# Side-chain swaps in a minibinder against a DUF3067 domain-containing protein

The binder covers a surface of the DUF3067 domain-containing protein made up of one face of a helix, the neighbouring strands and several loops, including the C-terminal tail. The binder itself is a helical minibinder of 85 residues. All structures and binding effects described here are computed, and none has been measured.

Target sequence: MTGEDLRQLLLNKWGRSYDVQLRRTQGKIFLQVMWKYLEQASFPLSEAEYKAHLDSIASYLNEFGGVGQVRTYITQTRDRPRLGKAVSIPLDLGERASEWLL

Starting binder sequence: MSKKTFEKAFLFLAEIIVSAKNMGENYEEPMEDIIKLAKSYHAEMGGRFNLSEFIKNANLKKRLSFHKKVDIDELIEEIKRRFNQ

Predicted complex (target, then binder):
């Protein structure tokens, strides 16, 4: 998966290049699809910065085996990002990540 | 652990820390994780790992600059300080 593949997944599902961020909350790791998106005039990143950010996120998913989880969750969810409510995708990376997080 | 795998794990944890700082949230848990990772790798390399050179060569400051509310230099210094404890 590339950052462009991730962007296309968001565009195909919801029609917008949503911002994404990694979150750790209550001992779990999530990829959150935020309600702000590149096509908004107020979006704080340039297109180049957004693409670089997605490339980094995709590289983490590739390394830790999160690609399938993200693709499946986005495909199946009935939720969409909206003001104050991100779509939170749980990542079960603990087994692969635990080799260096222990 | 390969150098490539270590770099990706370090950057992954750094991203989580910076995201938490940007949101005003507690980041102690991922901070402890990144220090443990770096110390474990340092030991694996027989003490030949230089954290400051790694951070410079990985271009960490530029890679995390998208989190505009976070003082990345201050974060880097906190990581270095805890690593040397």
């Amino acid at each position: 998966m590339t950052g462009e593949d991730l962007r296309q997944l968001l565009l195909n599902k919801w029609g917008r290049s949503y911002d994404v961020q990694l979150r750790r909350t209550q001992g779990k790791i999530f990829l959150q699809v935020m309600w702000k998106y590149l096509e908004q005039a107020s979006f704080p990143l340039s297109e180049a910065e957004y693409k670089a950010h997605l490339d980094s996120i995709a590289s983490y998913l590739n390394e830790f085996g999160g690609v399938g989880q993200v693709r499946t969750y986005i495909t199946q969810t009935r939720d969409r990002p909206r003001l104050g409510k991100a779509v939170s995708i749980p990542l079960d990376l603990g087994e692969r990540a635990s080799e260096w997080l222990l | 652990m390969s150098k490539k795998t270590f770099e990706k794990a370090f950057l992954f944890l750094a991203e989580i820390i910076v995201s938490a700082k940007n949101m005003g949230e507690n980041y102690e848990e991922p901070m402890e994780d990144i220090i443990k990772l770096a110390k474990s790798y340092h030991a694996e390399m027989g003490g030949r790992f230089n954290l400051s050179e790694f951070i410079k060569n990985a271009n960490l400051k530029k890679r995390l600059s998208f989190h505009k509310k976070v003082d990345i230099d201050e974060l880097i210094e906190e990581i270095k300080r805890r690593f040397n404890q």

Every swap is made in the binder. Each variant is built from and compared with the baseline, the best design up to that point.

## The first helix and its flanking contacts

A9G with F12Y is expected to reduce affinity sharply. In the starting design, binder Ala9 rests on target Trp100, and binder Phe12 sits among target Leu22, Tyr60, Phe64 and Leu93. The variant cannot be placed reliably. Glycine may loosen the helix, or the added hydroxyl may suit this hydrophobic pocket poorly.

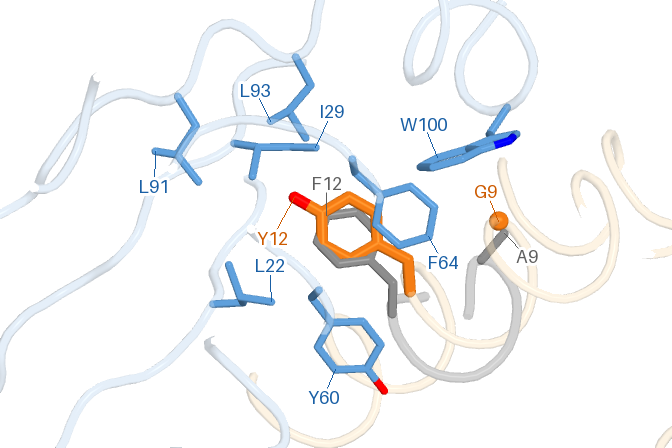
F12Y and A9G are shown with old side chains in gray, new ones in orange, and target residues, including Tyr60, Phe64 and Trp100, in blue. Here and below, any dashes link polar atoms that lie close in one sampled model; the text goes by what most predictions agree on, which may be fewer bonds.

The pair E15N and E29K is predicted to be severely damaging. Binder Glu15 lies against target Leu22 and Tyr60, while Glu29, on the binder's second helix, forms a salt bridge with target Arg24. No dependable complex emerges, though repulsion between lysine and that arginine is a plausible contributor.

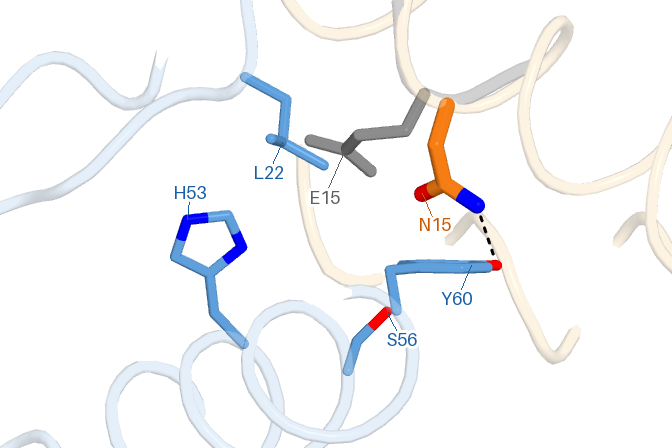
E15N is shown with target Leu22, His53, Ser56 and Tyr60.

Combining L11V with S19N is expected to reduce affinity greatly. Binder Leu11 meets target Tyr60 through packing and a backbone hydrogen bond, whereas binder Ser19 only grazes the target strand around Gln21. The variant's placement is uncertain. Both replacements favor helices less than the originals, which may matter.

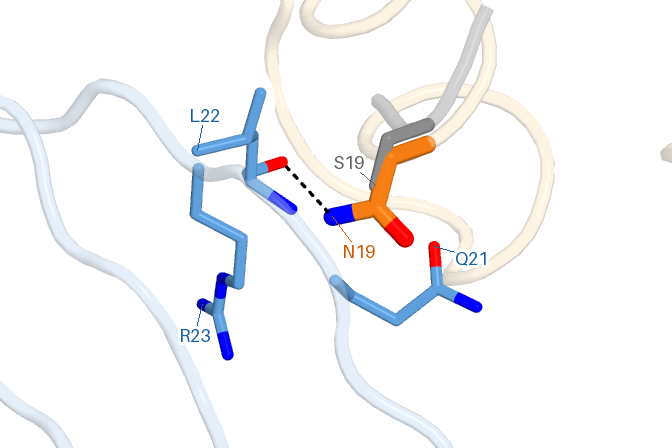
S19N is shown beside target Gln21, Leu22 and Arg23.

F12Q alone is predicted to be highly damaging. With the binder's phenyl ring gone from the pocket around target Leu22 and Phe64, no convincing binding mode remains. The likely reason is that a polar amide is costly to bury among hydrophobic side chains.

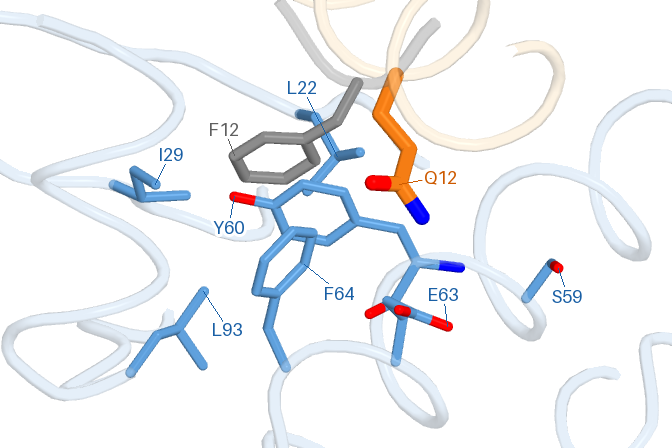
F12Q is shown among target Leu22, Tyr60, Phe64 and Leu93.

F12M with F66H is expected to enhance affinity greatly, and this variant becomes the baseline. Binder Met12 keeps the pocket contacts of phenylalanine and also reaches target Ile29. In a binder loop, Phe66 lies against target Glu49, Ala52 and His53; its replacement touches target Leu45 and hydrogen-bonds to His53. Binder Lys8 gains a hydrogen bond to target Ser59, while binder Leu11 loses its bond to Tyr60. Flexible pocket filling and a polar partner for His53 may both help, but their shares are unresolved.

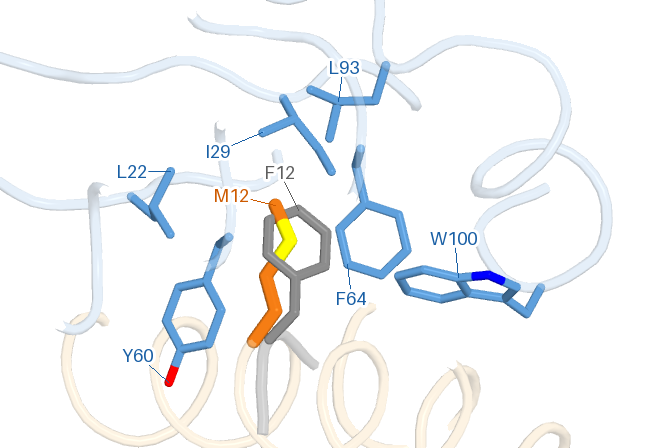
F12M is shown among target Leu22, Ile29, Tyr60, Phe64 and Leu93.

L11M with M12F is predicted to be damaging. Binder Met11 regains the backbone bond to target Tyr60, and binder Phe12 adds target Trp100 to its contacts. However, hydrogen bonds from binder Thr5, Lys8 and Glu29 disappear, although Lys8 gains a salt bridge. The rigid ring may seat the helix less favorably.

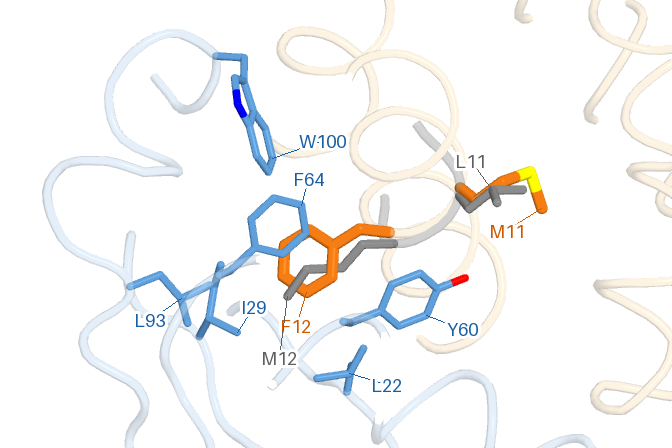
M12F and L11M are shown with target Leu22, Tyr60, Phe64 and Trp100.

For M12W with E25Q, the prediction is a large reduction in affinity. The swaps replace the binder's pocket methionine and the loop charge that pairs with target Arg23, and the resulting complex is poorly defined. Tryptophan may be too bulky, but the missing charge could also contribute.

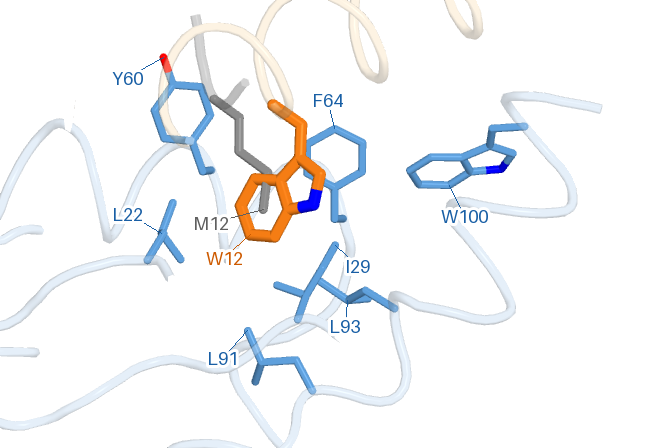
M12W is shown among target Leu22, Ile29, Tyr60 and Phe64.

M12F with H66L is expected to reduce affinity. Binder Phe12 touches target Trp100 in place of Ile29, and binder Leu66 still lies against target His53 but cannot hydrogen-bond to it. This fits a preference for the methionine and histidine pair without separating their effects.

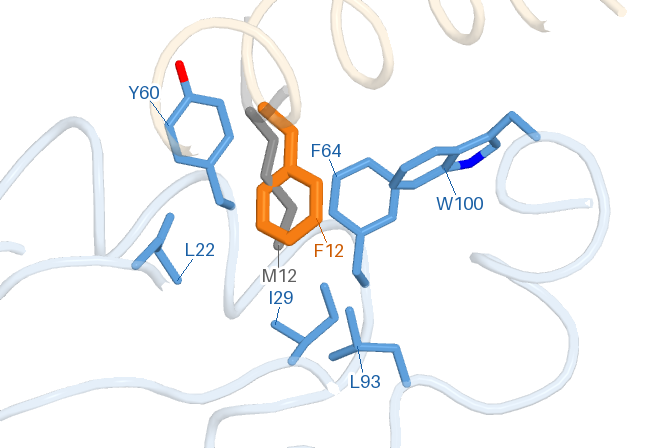
M12F is shown with target Ile29, Tyr60, Phe64 and Trp100.

## Around the rim of the hydrophobic pocket

S2W together with L13E is predicted to be damaging. Binder position 2 makes no lasting contact in either form. Binder Leu13 leans on target Trp100, whereas Glu13 pairs with target Arg24, which loses its salt bridge to binder Glu29. The variant seems to give up hydrophobic packing merely to exchange one ion pair for another.

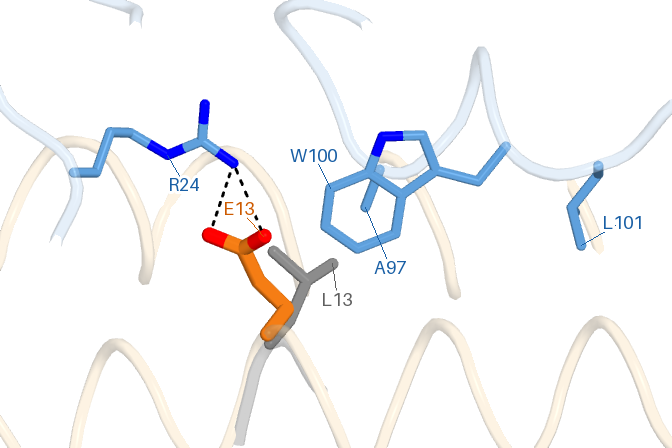
L13E is shown with target Arg24, Trp100 and Leu101.

L11E is predicted to be tolerated, with no clear change, and is not carried forward. The binder's glutamate lies against target Tyr60 as leucine does, suggesting that this position is exposed enough to accept a charge.

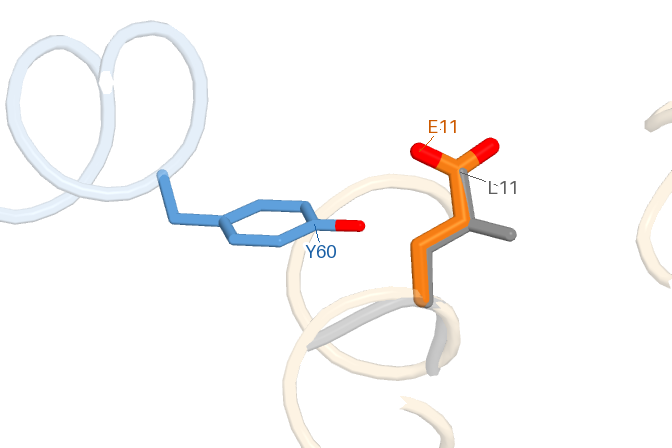
L11E is shown beside target Tyr60.

With I16M, expected affinity stays about level, so the baseline keeps isoleucine. Binder Met16 retains contact with target Leu22 and Arg24 and takes over the contact with target Ile29 from binder Met12. Added packing may be offset by the loss of the binder's Lys8 hydrogen bond and Glu29 salt bridge.

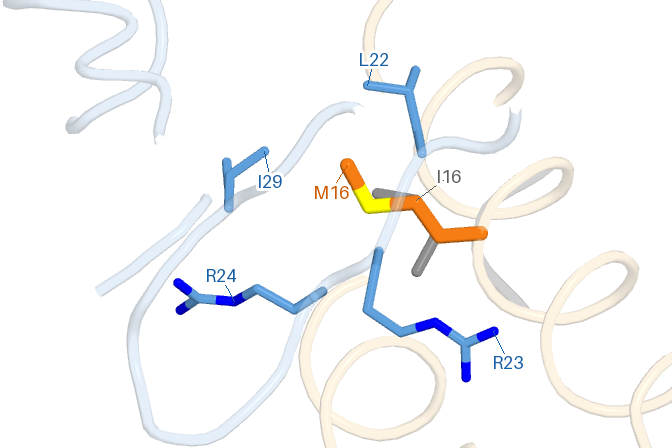
I16M is shown with target Leu22, Arg23, Arg24 and Ile29.

## The target helix, strands and tail

E15D with L64F is predicted to be advantageous, and both swaps join the baseline. Binder Glu15 only rests against target Tyr60, while the shorter Asp15 also hydrogen-bonds to it. Position 64, in the binder's fourth helix, has no persistent target contact before or after. Elsewhere, hydrogen bonds form to target Gln26, Ser56 and Tyr60, while the binder's loop loses its bond to target His53 and its salt bridge to target Glu49. Aspartate offers the more direct explanation, but an indirect effect of L64F remains possible.

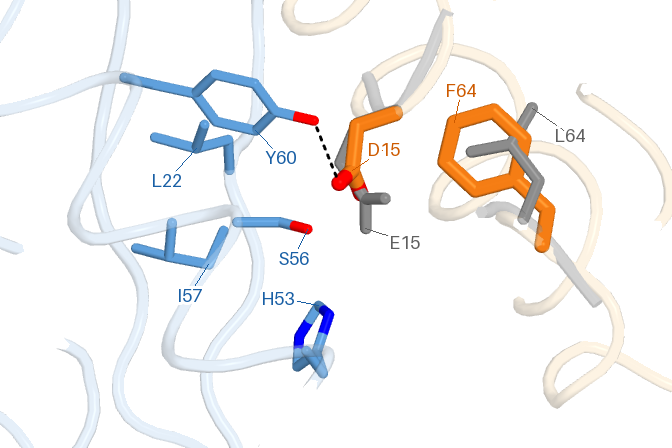
E15D and L64F are shown with target His53, Ser56, Ile57 and Tyr60.

Pairing L37W with H66Y is expected to reduce affinity. On the binder's second helix, Trp37 keeps leucine's contact with target Trp100 and adds Glu99. Binder Tyr66 adds packing with target His53 and a hydrogen bond to target Asp19. Apart from a lost bond between binder Lys8 and target Ser59, the contacts do not explain the decline.

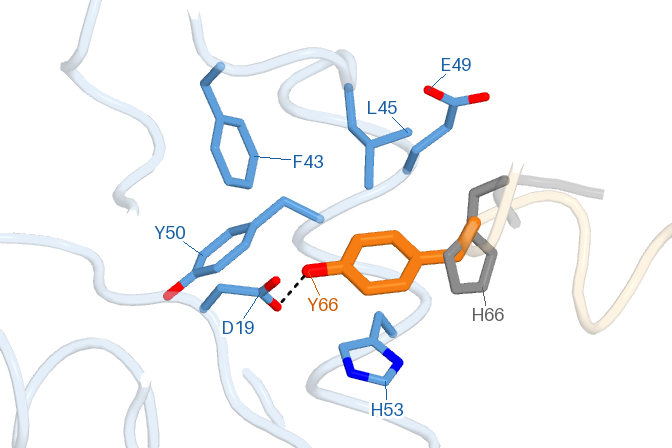
H66Y is shown with target Asp19, Leu45, Glu49 and His53.

The variant carrying I16D and K36V is predicted to be severely damaging. Binder Ile16 sits against target Leu22 and Arg24, whereas binder Lys36 only brushes the target's tail. No trustworthy arrangement is found for the variant, but placing a charge against Leu22 is the likelier problem.

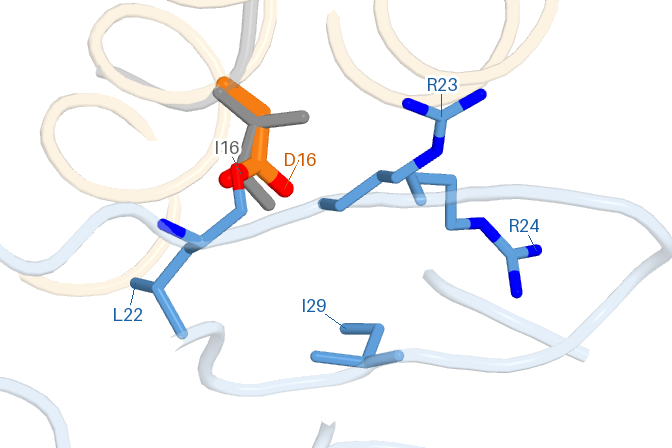
I16D is overlaid on the baseline's pose, with target Leu22, Arg23, Arg24 and Ile29.

A9N is expected to reduce affinity. Binder Asn9 keeps alanine's contact with target Trp100, reaches target Phe64, and hydrogen-bonds to Trp100 and the backbone of target Arg96. These gains do not account for the result; perhaps burying a larger, polar group costs more than the bonds return.

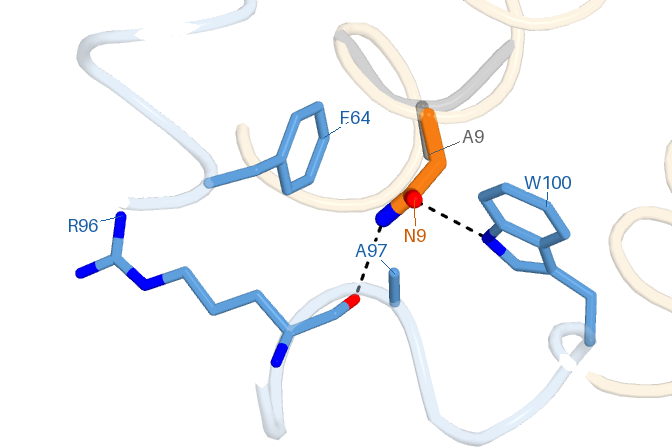
A9N is shown with target Phe64, Arg96 and Trp100.

For D15A with I16E, a steep reduction in affinity is expected. Alanine cannot make the side-chain hydrogen bond to target Tyr60, and glutamate brings a charge to where isoleucine meets target Leu22. The binder's position is left unresolved, and either swap could be responsible.

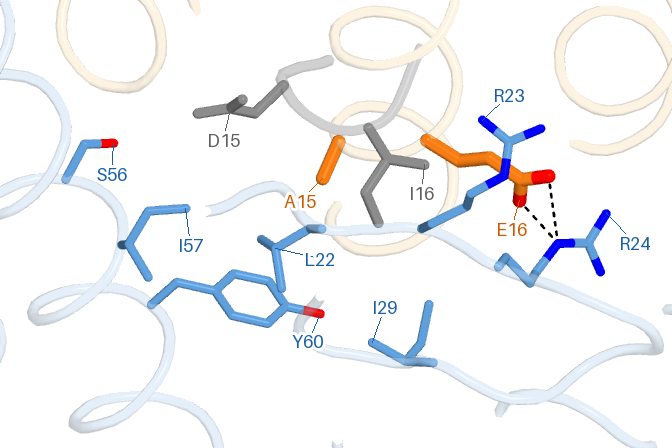
I16E and D15A are shown with target Leu22, Arg24, Ile57 and Tyr60.

## Around target His53

H67Y is expected to enhance affinity and is carried into the baseline. In the binder's loop, His67 has no stable target contact, and Tyr67 only skims target His53. Neighbouring His66, however, regains its packing and hydrogen bond with His53, and binder Ser19 bonds to target Gln21, while binder Arg63 loses its bond to target Ser56. The benefit may be indirect, through the positioning of the loop.

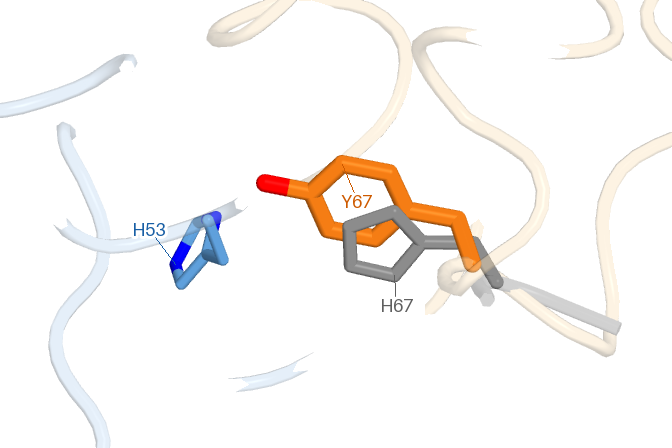
H67Y is shown beside target His53.

D15H with M23N is predicted to be tolerated but brings no clear gain, so the baseline stands. Binder His15 keeps the hydrogen bond to target Tyr60 and adds one to His53. Binder Asn23 bonds to target Gln21, which methionine scarcely reaches. Binder His66 and Ser19 lose their bonds to His53 and Gln21, so the changes appear to cancel.

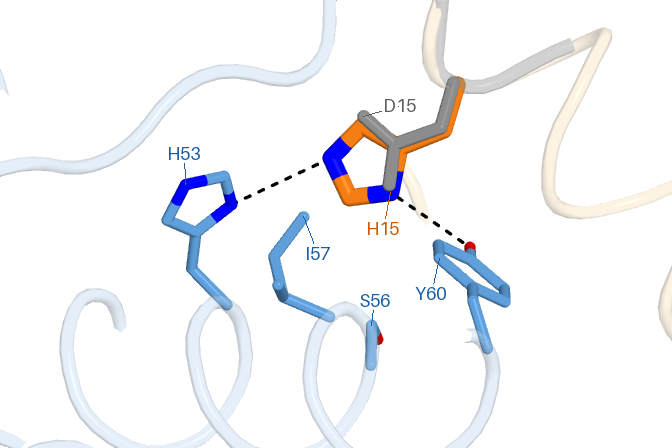
D15H is shown with target His53, Ser56, Ile57 and Tyr60.

## The interface as a whole

The best design carries F12M, E15D, L64F, F66H and H67Y. Together these are expected to enhance affinity greatly over the start, and the interface is modelled with confidence.

Final binder sequence: MSKKTFEKAFLMLADIIVSAKNMGENYEEPMEDIIKLAKSYHAEMGGRFNLSEFIKNANLKKRFSHYKKVDIDELIEEIKRRFNQ

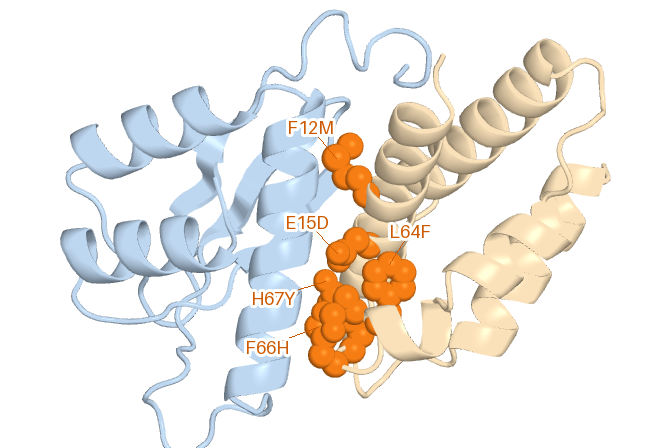
The whole final complex is shown with the target in pale blue, the binder in pale orange, and side chains that differ from the start as orange spheres.

The predictions favor a binder whose first helix presents a hydrophobic face to target Leu22, Tyr60, Phe64 and Trp100. In the best designs, this means a small alanine at binder position 9, flexible methionine at 12, leucine at 13, and isoleucine or methionine at 16. Around that core, they favor aspartate or histidine at 15 to bond with target Tyr60, and histidine at 66 with tyrosine at 67 near target His53. Acidic residues at binder positions 25, 29 and 33 face target Arg23 and Arg24, while position 11 accepts leucine or glutamate.

The predictions disfavor polar amides at 9 and 12. On the less direct evidence of paired swaps, they also disfavor tyrosine or tryptophan at 12, acids at 13 or 16, and removal of the negative charges facing the target's arginines. Additional contacts alone do not reliably raise predicted affinity, especially when they take a partner from another binder residue.